Student: The target is a putative PIN family toxin from a toxin-antitoxin system of Betaproteobacteria.

Target sequence: MTQSDLRRIVFDTNVLVSAAILPVSVSRKALLHAVEHFQLVHSDQTWAEFTEVICRKKFDRYFPDLSRHEFLLVVARASEFLNVSTIVSDCRDPKDNRFLALAIDAGAAAIVSGDSDLLMLNPYRGIRVMSPSDFLGI

Starting nanobody: QVQLQESGGGLVQAGGSLRLSCAASGTTSSILLMGWYRQAPGKERELVAGIFSTGDTYYADSVKSRFTISRDNAKNTVYLQMNSLKPEDTAVYYCAADLVSDGGYDYWGQGTQVTVSS

Co-folded model of the target and the binder:
């Protein structure tokens, strides 16, 4: 199966941040599962949100030397970046609409999230919204 | 505006247990991380435990086998089960929250006193 045949998957920021910080975690296992068996996708907006959060000073102790930049590089190289034109307003937090919009425009198989506000939208226009632990089962 | 409501502190004998609760309200934004910090007299505030919205947890080494953090995302509530309490656990315990959308702005509760007598 070529990379172009892999189903696209969207991760929310919380899952990516937890995966980056906690190498022994369900979120890290889910990220590795996505890189191996799916095509992880981002938009400029969702990637910028992730990089802003992961660079907060409170997380410095988890990233000695250049390990933060190395993690960002590895994830970016494993990911596809898409332009998003769809506009939706179904999230209680309007900034989370960017994950729904990305998933629609990507034709994503799922959105992986630990956020109950996103999870309660499952299924969103035929797109699964699932926890990292449930994602490990597909 | 995020508001954090702590409960469950008190006085307990060494070896005993307490359960702290913290409920978050006043936001529609995703709460990235909730957790507990503590501050004993004359000491710096220190991390005790944290839990991501994903359910992933982390602990200070001093409490790792004795304390358990958990989270009810539907209620935006975090719990700290504290077992095998020692006098050195005596401190004011503060609930804290970090939101994805608020640029790393930390929200804090008022604190709840935990006192462990020998």
């Amino acid at each position: 199966m070529t990379q172009s045949d892999l189903r696209r998957i969207v991760f929310d920021t919380n899952v990516l941040v937890s995966a980056a910080i906690l190498p022994v975690s369900v979120s890290r296992k889910a990220l590795l599962h996505a890189v191996e068996h799916f095509q992880l996708v981002h938009s400029d907006q969702t990637w910028a949100e992730f990089t802003e959060v992961i660079c907060r000073k409170k997380f410095d102790r988890y990233f000695p030397d250049l390990s933060r930049h190395e993690f960002l590089l590895v994830v970016a190289r494993a990911s596809e970046f898409l332009n998003v034109s769809t506009i939706v307003s179904d999230c209680r937090d309007p900034k989370d609409n960017r994950f729904l919009a990305l998933a629609i425009d990507a034709g994503a198989a799922a959105i992986v999230s630990g956020d109950s506000d996103l999870l309660m939208l499952n299924p969103y226009r035929g797109i699964r919204v699932m926890s990292p632990s449930d994602f490990l089962g597909i | 505006q995020v508001q954090l409501q702590e409960s469950g502190g008190g006085l307990v004998q060494a070896g005993g247990s307490l359960r702290l609760s913290c409920a978050a309200s006043g936001t529609t934004s995703s709460i990235l991380l909730m957790g507990w910090y503590r501050q004993a007299p004359g000491k710096e505030r220190e991390l005790v435990a944290g839990i991501f919205s994903t359910g992933d947890t982390y602990y200070a080494d001093s409490v790792k086998s004795r304390f358990t953090i958990s989270r009810d995302n539907a209620k935006n509530t975090v719990y700290l089960q504290m077992n095998s309490l020692k006098p050195e656990d005596t401190a004011v315990y503060y609930c804290a929250a970090d939101l994805v959308s608020d640029g790393g702005y930390d929200y804090w509760g008022q604190g709840t006193q935990v006192t462990v007598s020998s």

However plausible, all structures and binding effects here are computed, not measured.

The first design is S30K+L32E, numbering each chain sequentially. Binder Ser30 hydrogen-bonds to target Asn14, and binder Leu32 rests against target Asn14, Val17 and Phe59. Assess whether this pair damages binding.

Tutor: It does; predicted binding falls far below that of the starting design, our reference. No reliable bound structure emerges. Putting a charge against a hydrophobic patch may be costly, but either substitution could be responsible.

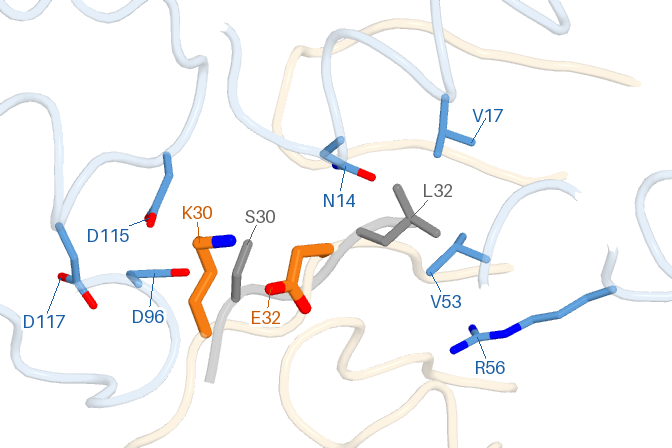
S30K+L32E, with old side chains gray, new ones orange, and target residues, including Asn14 and Val17, blue. Only one of the repeated predictions is pictured each time, with dashes for its possible hydrogen bonds; the discussion ignores those that don't recur across predictions.

Student: Binder Phe52 lies against target Ser18, Ile21 and Leu22, and binder Tyr58 meets that same leucine. True or false: with F52T+Y58R, the binder no longer binds as well as the reference.

Tutor: True, it is predicted to bind less well. Its placement is uncertain, but removing both rings probably uncovers the target's Ile21 and Leu22.

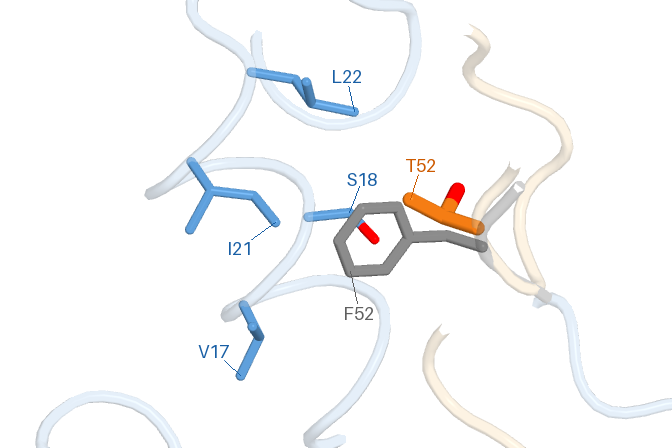
F52T beside target Val17, Ser18, Ile21 and Leu22.

Student: Does S30Y+D102Y improve binding? Binder Ser30 bonds to target Asn14, while binder Asp102 only grazes target Arg56.

Tutor: No, modelled binding is far worse, with no dependable pose. Tyrosine may be too bulky at position 30, though its effect isn't isolated.

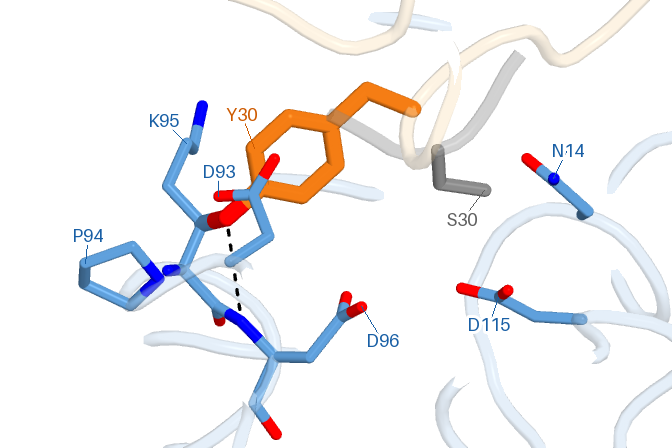
S30Y near target Asn14, Asp93 and Asp115.

Student: Binder Val100 contacts target Thr13 and Glu49, and its backbone bonds to target Arg56. Binder Gly104 brushes target Arg56 and Lys58. Assess whether V100N+G104E damages binding.

Tutor: It does; predicted binding suffers badly, and the new contacts can't be established. Polar asparagine may be a poor match for valine's niche, and the glutamate may also contribute.

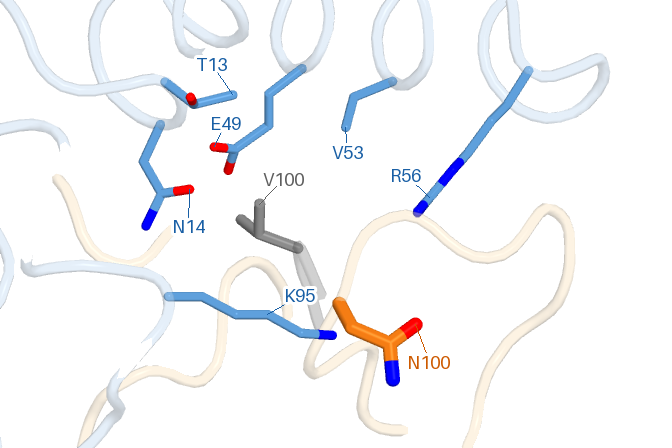
V100N among target Thr13, Glu49, Val53 and Arg56.

Student: True or false: G104W alone, at that lightly touching glycine, leaves binding weaker than the reference's.

Tutor: True, computed binding is weaker, with no clear bound arrangement. The CDR3 loop may need glycine's small size or flexibility.

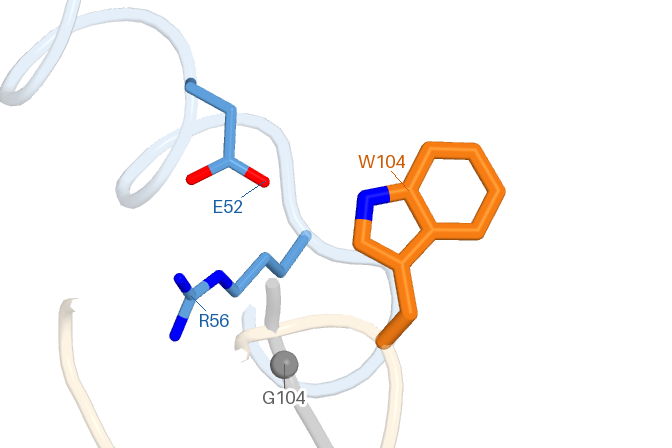
G104W near target Glu52 and Arg56.

Student: Binder Asp98 forms salt bridges with target Arg56 and Lys58. Does D98I make binding better?

Tutor: No, it is predicted to be much worse. No trustworthy complex results, plausibly because isoleucine cannot pair with those positive charges.

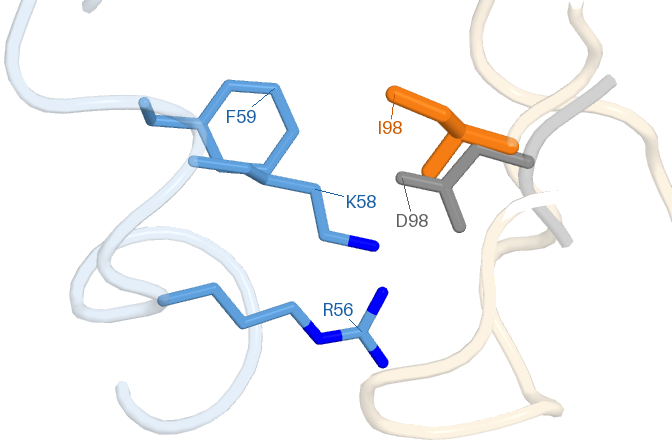
D98I beside target Arg56, Lys58 and Phe59.

Student: S29T+D98V replaces that aspartate along with binder Ser29, which hydrogen-bonds to target Asp93. Assess whether this harms binding.

Tutor: It does; expected binding drops sharply. The pose is again unresolved. Losing the charge at position 98 would fit the previous result, though S29T may add to it.

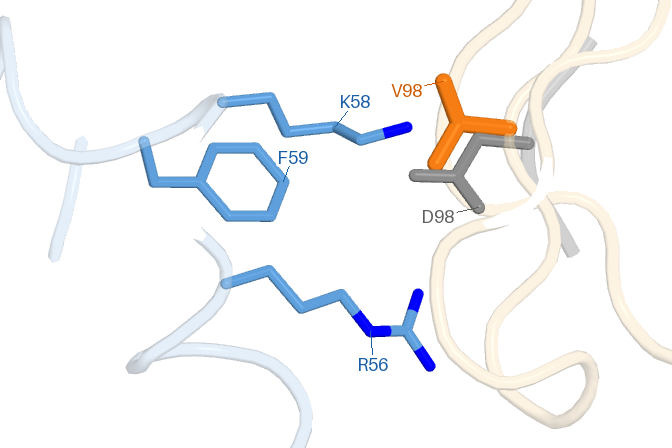
D98V beside target Arg56, Lys58 and Phe59.

Student: G104I replaces the binder glycine that skims target Arg56 and Lys58. True or false: this design falls short of the reference.

Tutor: True, its modelled binding is weaker. Isoleucine finds no lasting target contact, so, as with tryptophan, the cost may lie in the loop's shape.

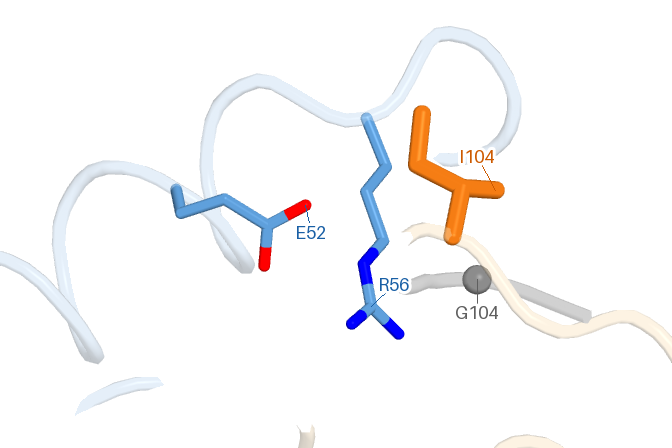
G104I near target Glu52 and Arg56.

Student: Does T28I+V100L strengthen binding? Binder Thr28 scarcely reaches target Arg92, Asp93 and Asp117; binder Val100 sits against target Thr13 and Glu49.

Tutor: No, predicted binding stays about the same, so the start remains the reference. Binder Ile28 has no stable contact. Binder Leu100 meets target Thr13 and Val53 and keeps the backbone bond to Arg56, suggesting that another hydrophobic residue is tolerated. Elsewhere, added packing on target Tyr62 may offset lost hydrogen bonds to target Asn14 and Ser27.

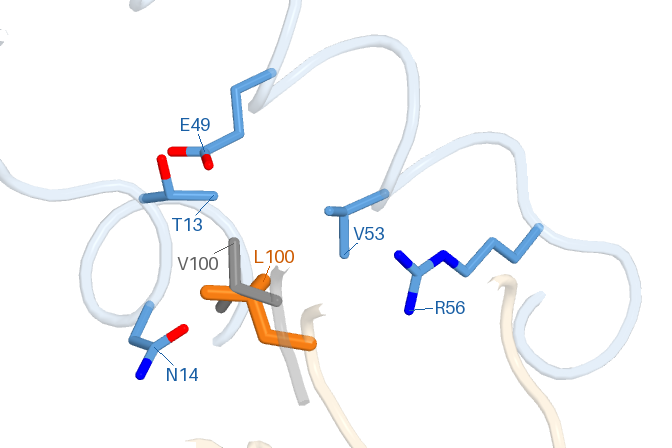
V100L among target Thr13, Glu49, Val53 and Arg56.

Student: S30R+V100H changes the binder's serine at target Asn14 and its valine at target Thr13 and Glu49. Assess whether binding is damaged.

Tutor: It is, severely, in the prediction, and no convincing pose remains. Acidic target residues lie nearby, but these larger polar side chains may not fit.

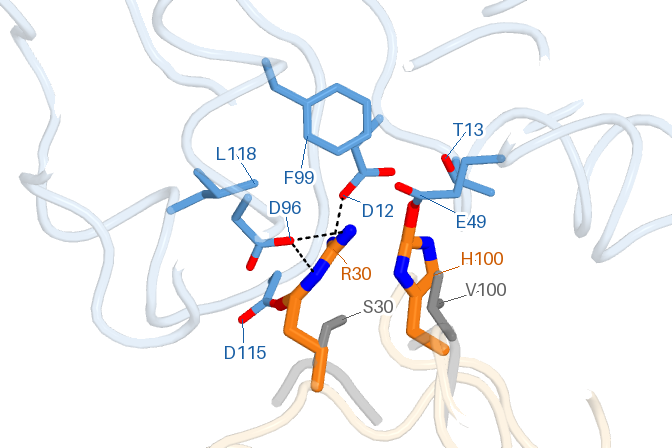
S30R+V100H near target Thr13, Glu49, Asp96 and Asp115.

Student: Binder Ser53 hydrogen-bonds to target Asn14, and binder Tyr105 has no consistent target contact. True or false: S53L+Y105T weakens binding.

Tutor: False; predicted binding is far better, and this becomes the reference. Binder Leu53 nestles against target Asn14, Gly114 and Asp115, while binder Thr105 only grazes target Lys58. Leucine's broader packing is a plausible cause, though neither substitution is tested alone. The gain comes despite some lost contacts, including binder Asp98's salt bridge to target Arg56.

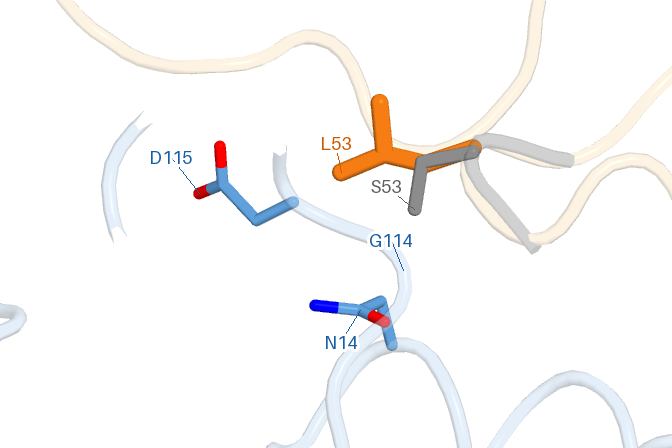
S53L beside target Asn14, Gly114 and Asp115.

Student: Does V100I, at the binder valine touching target Thr13 and Glu49, make binding better?

Tutor: Yes, computed binding goes up, and the substitution joins the reference. Isoleucine keeps those contacts and the backbone bond to target Arg56, and also reaches target Asn14 and Val53. Its extra carbon probably fills spare room while preserving valine's branched shape.

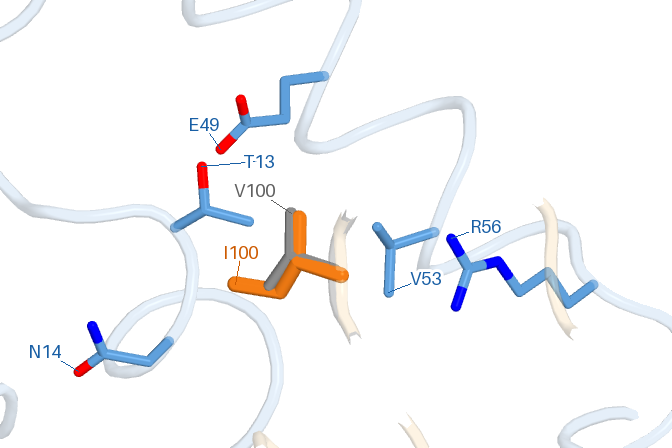
V100I among target Thr13, Asn14, Glu49, Val53 and Arg56.

Student: Binder Thr28 now just brushes target Asp117. Binder Tyr58 leans on target Leu22 and Tyr62, hydrogen-bonding to the latter. Assess whether T28I+Y58F damages binding.

Tutor: It doesn't; predicted binding improves, and both substitutions enter the reference. Binder Phe58 retains the packing, so the hydroxyl seems dispensable. Binder Ile28 makes only glancing contacts, and binder Asp102 gains a salt bridge to target Arg56. Which substitution helps is unclear.

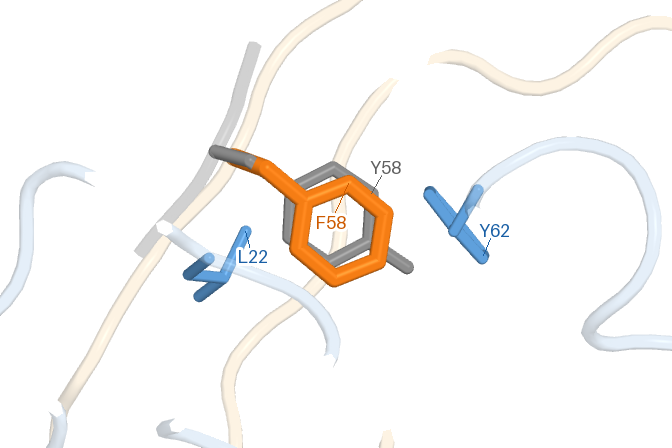
Y58F beside target Leu22 and Tyr62.

Student: Binder Thr54 touches target Asn14 and Val15 and hydrogen-bonds to target Ser18 and Ser27. True or false: with T54I, binding no longer matches the reference.

Tutor: True, it is expected to be far weaker. Isoleucine contacts target Val15 and Gly114 but has no hydroxyl for the serines. Those bonds likely matter more than added hydrophobic bulk.

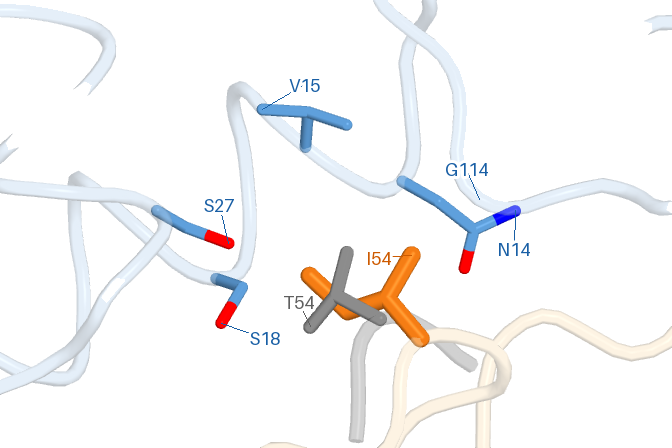
T54I among target Val15, Ser18, Ser27 and Gly114.

Student: L53S+T54V replaces that threonine and the binder leucine covering target Asn14, Gly114 and Asp115. Does binding improve?

Tutor: No, modelled binding is much worse. Binder Ser53 hardly reaches the target, and binder Val54 meets target Val15 and Gly114 without bonding to the serines. Valine is about threonine's size, which again suggests that the hydroxyl matters, but losing leucine confounds the comparison.

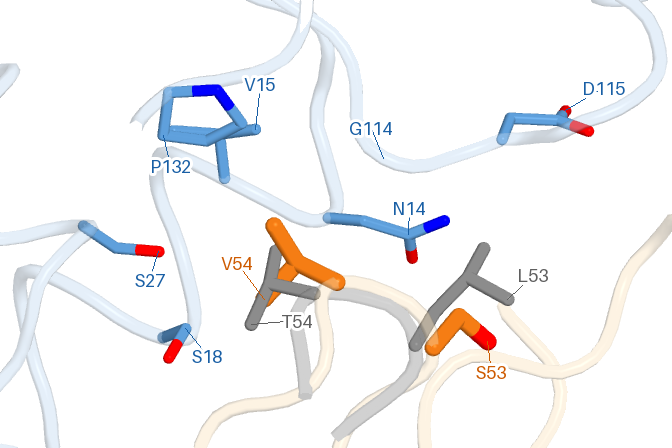
L53S+T54V near target Asn14, Ser18, Ser27 and Gly114.

Student: L53S+D106L removes the same leucine and binder Asp106, which forms a salt bridge with target Lys58. Assess whether binding suffers.

Tutor: It does, with a large predicted loss. Binder Ser53 regains its hydrogen bond to target Asn14 but lacks leucine's packing, and binder Leu106 merely skims target Lys58. The missing packing and charge pair may both count.

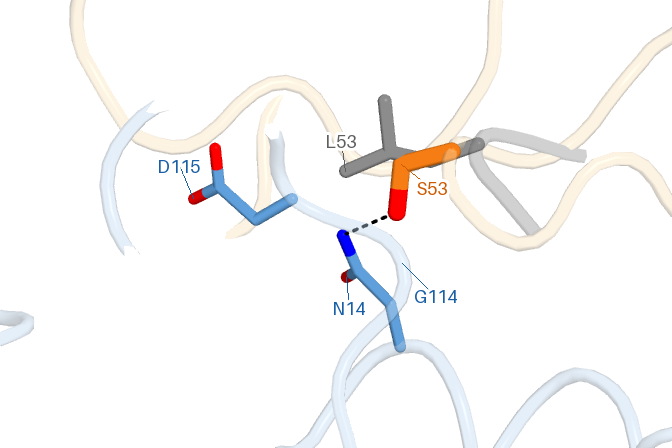
L53S beside target Asn14, Gly114 and Asp115.

Student: Target Lys58 makes a salt bridge with binder Asp98 and a hydrogen bond with binder Gly104's backbone. True or false: D98W+G104D binds less well than the reference.

Tutor: True, far less well by prediction. Binder Trp98 rests on the lysine without a salt bridge, while binder Asp104 keeps the backbone bond and touches target Arg56 and Lys58. An acid there apparently cannot stand in for binder Asp98, and replacing glycine may itself hurt.

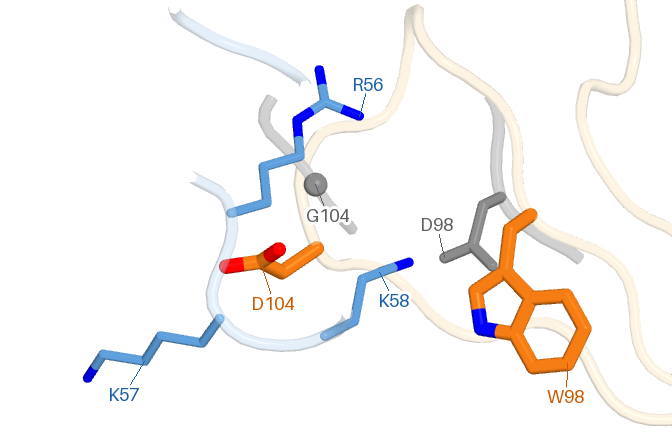
D98W+G104D near target Arg56, Lys57 and Lys58.

Student: Does F58V+S101E make binding better? Binder Phe58 lies against target Leu22 and Tyr62, and binder Ser101 against target Lys95.

Tutor: No, computed binding is far worse. Binder Val58 keeps only target Leu22. Binder Glu101 still touches target Lys95 but approaches the negatively charged target Glu49. Reduced packing and charge repulsion could both contribute.

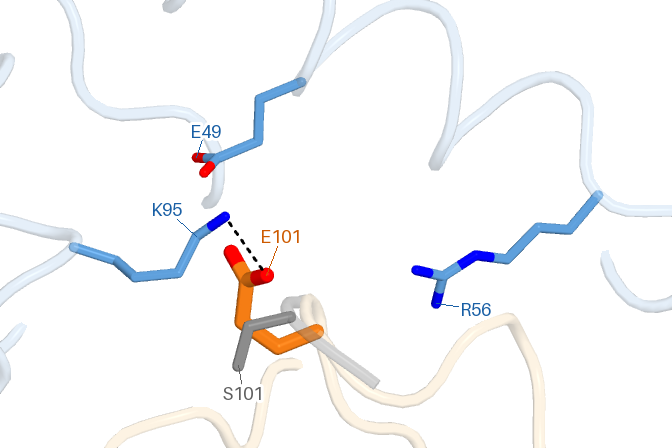
S101E near target Glu49, Arg56 and Lys95.

Student: Which design is best overall?

Tutor: The one carrying T28I+S53L+Y58F+V100I+Y105T, which is predicted to bind far better than the start, with a confidently modelled interface.

Final sequence: QVQLQESGGGLVQAGGSLRLSCAASGTISSILLMGWYRQAPGKERELVAGIFLTGDTFYADSVKSRFTISRDNAKNTVYLQMNSLKPEDTAVYYCAADLISDGGTDYWGQGTQVTVSS

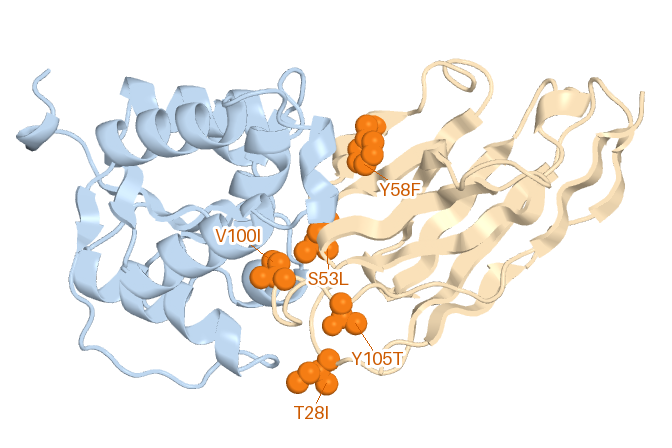
The final complex, with the target pale blue, the binder pale orange and side chains that differ from the start as orange spheres.

Student: What does this target want from a binder?

Tutor: The predictions favor hydrophobic packing around preserved polar contacts. In the binder's CDR2, that means leucine at 53 against target Asn14, Gly114 and Asp115, and aromatic rings at 52 and 58 around target Leu22, though this evidence comes from paired substitutions. Position 54 favors threonine, whose hydroxyl bonds to target Ser18 and Ser27. Binder Asp56 bonds to those serines too, but is never varied.

In CDR3, the predictions favor isoleucine at 100 beside target Thr13 and Val53, aspartate at 98 and probably 106 for target Lys58, and glycine at 104. They argue against trading binder Thr54 or Asp98 for hydrophobic residues. More tentatively, they discourage bulk at binder position 30, charge at 32, polar side chains at 100, and an acid at 101 near target Glu49.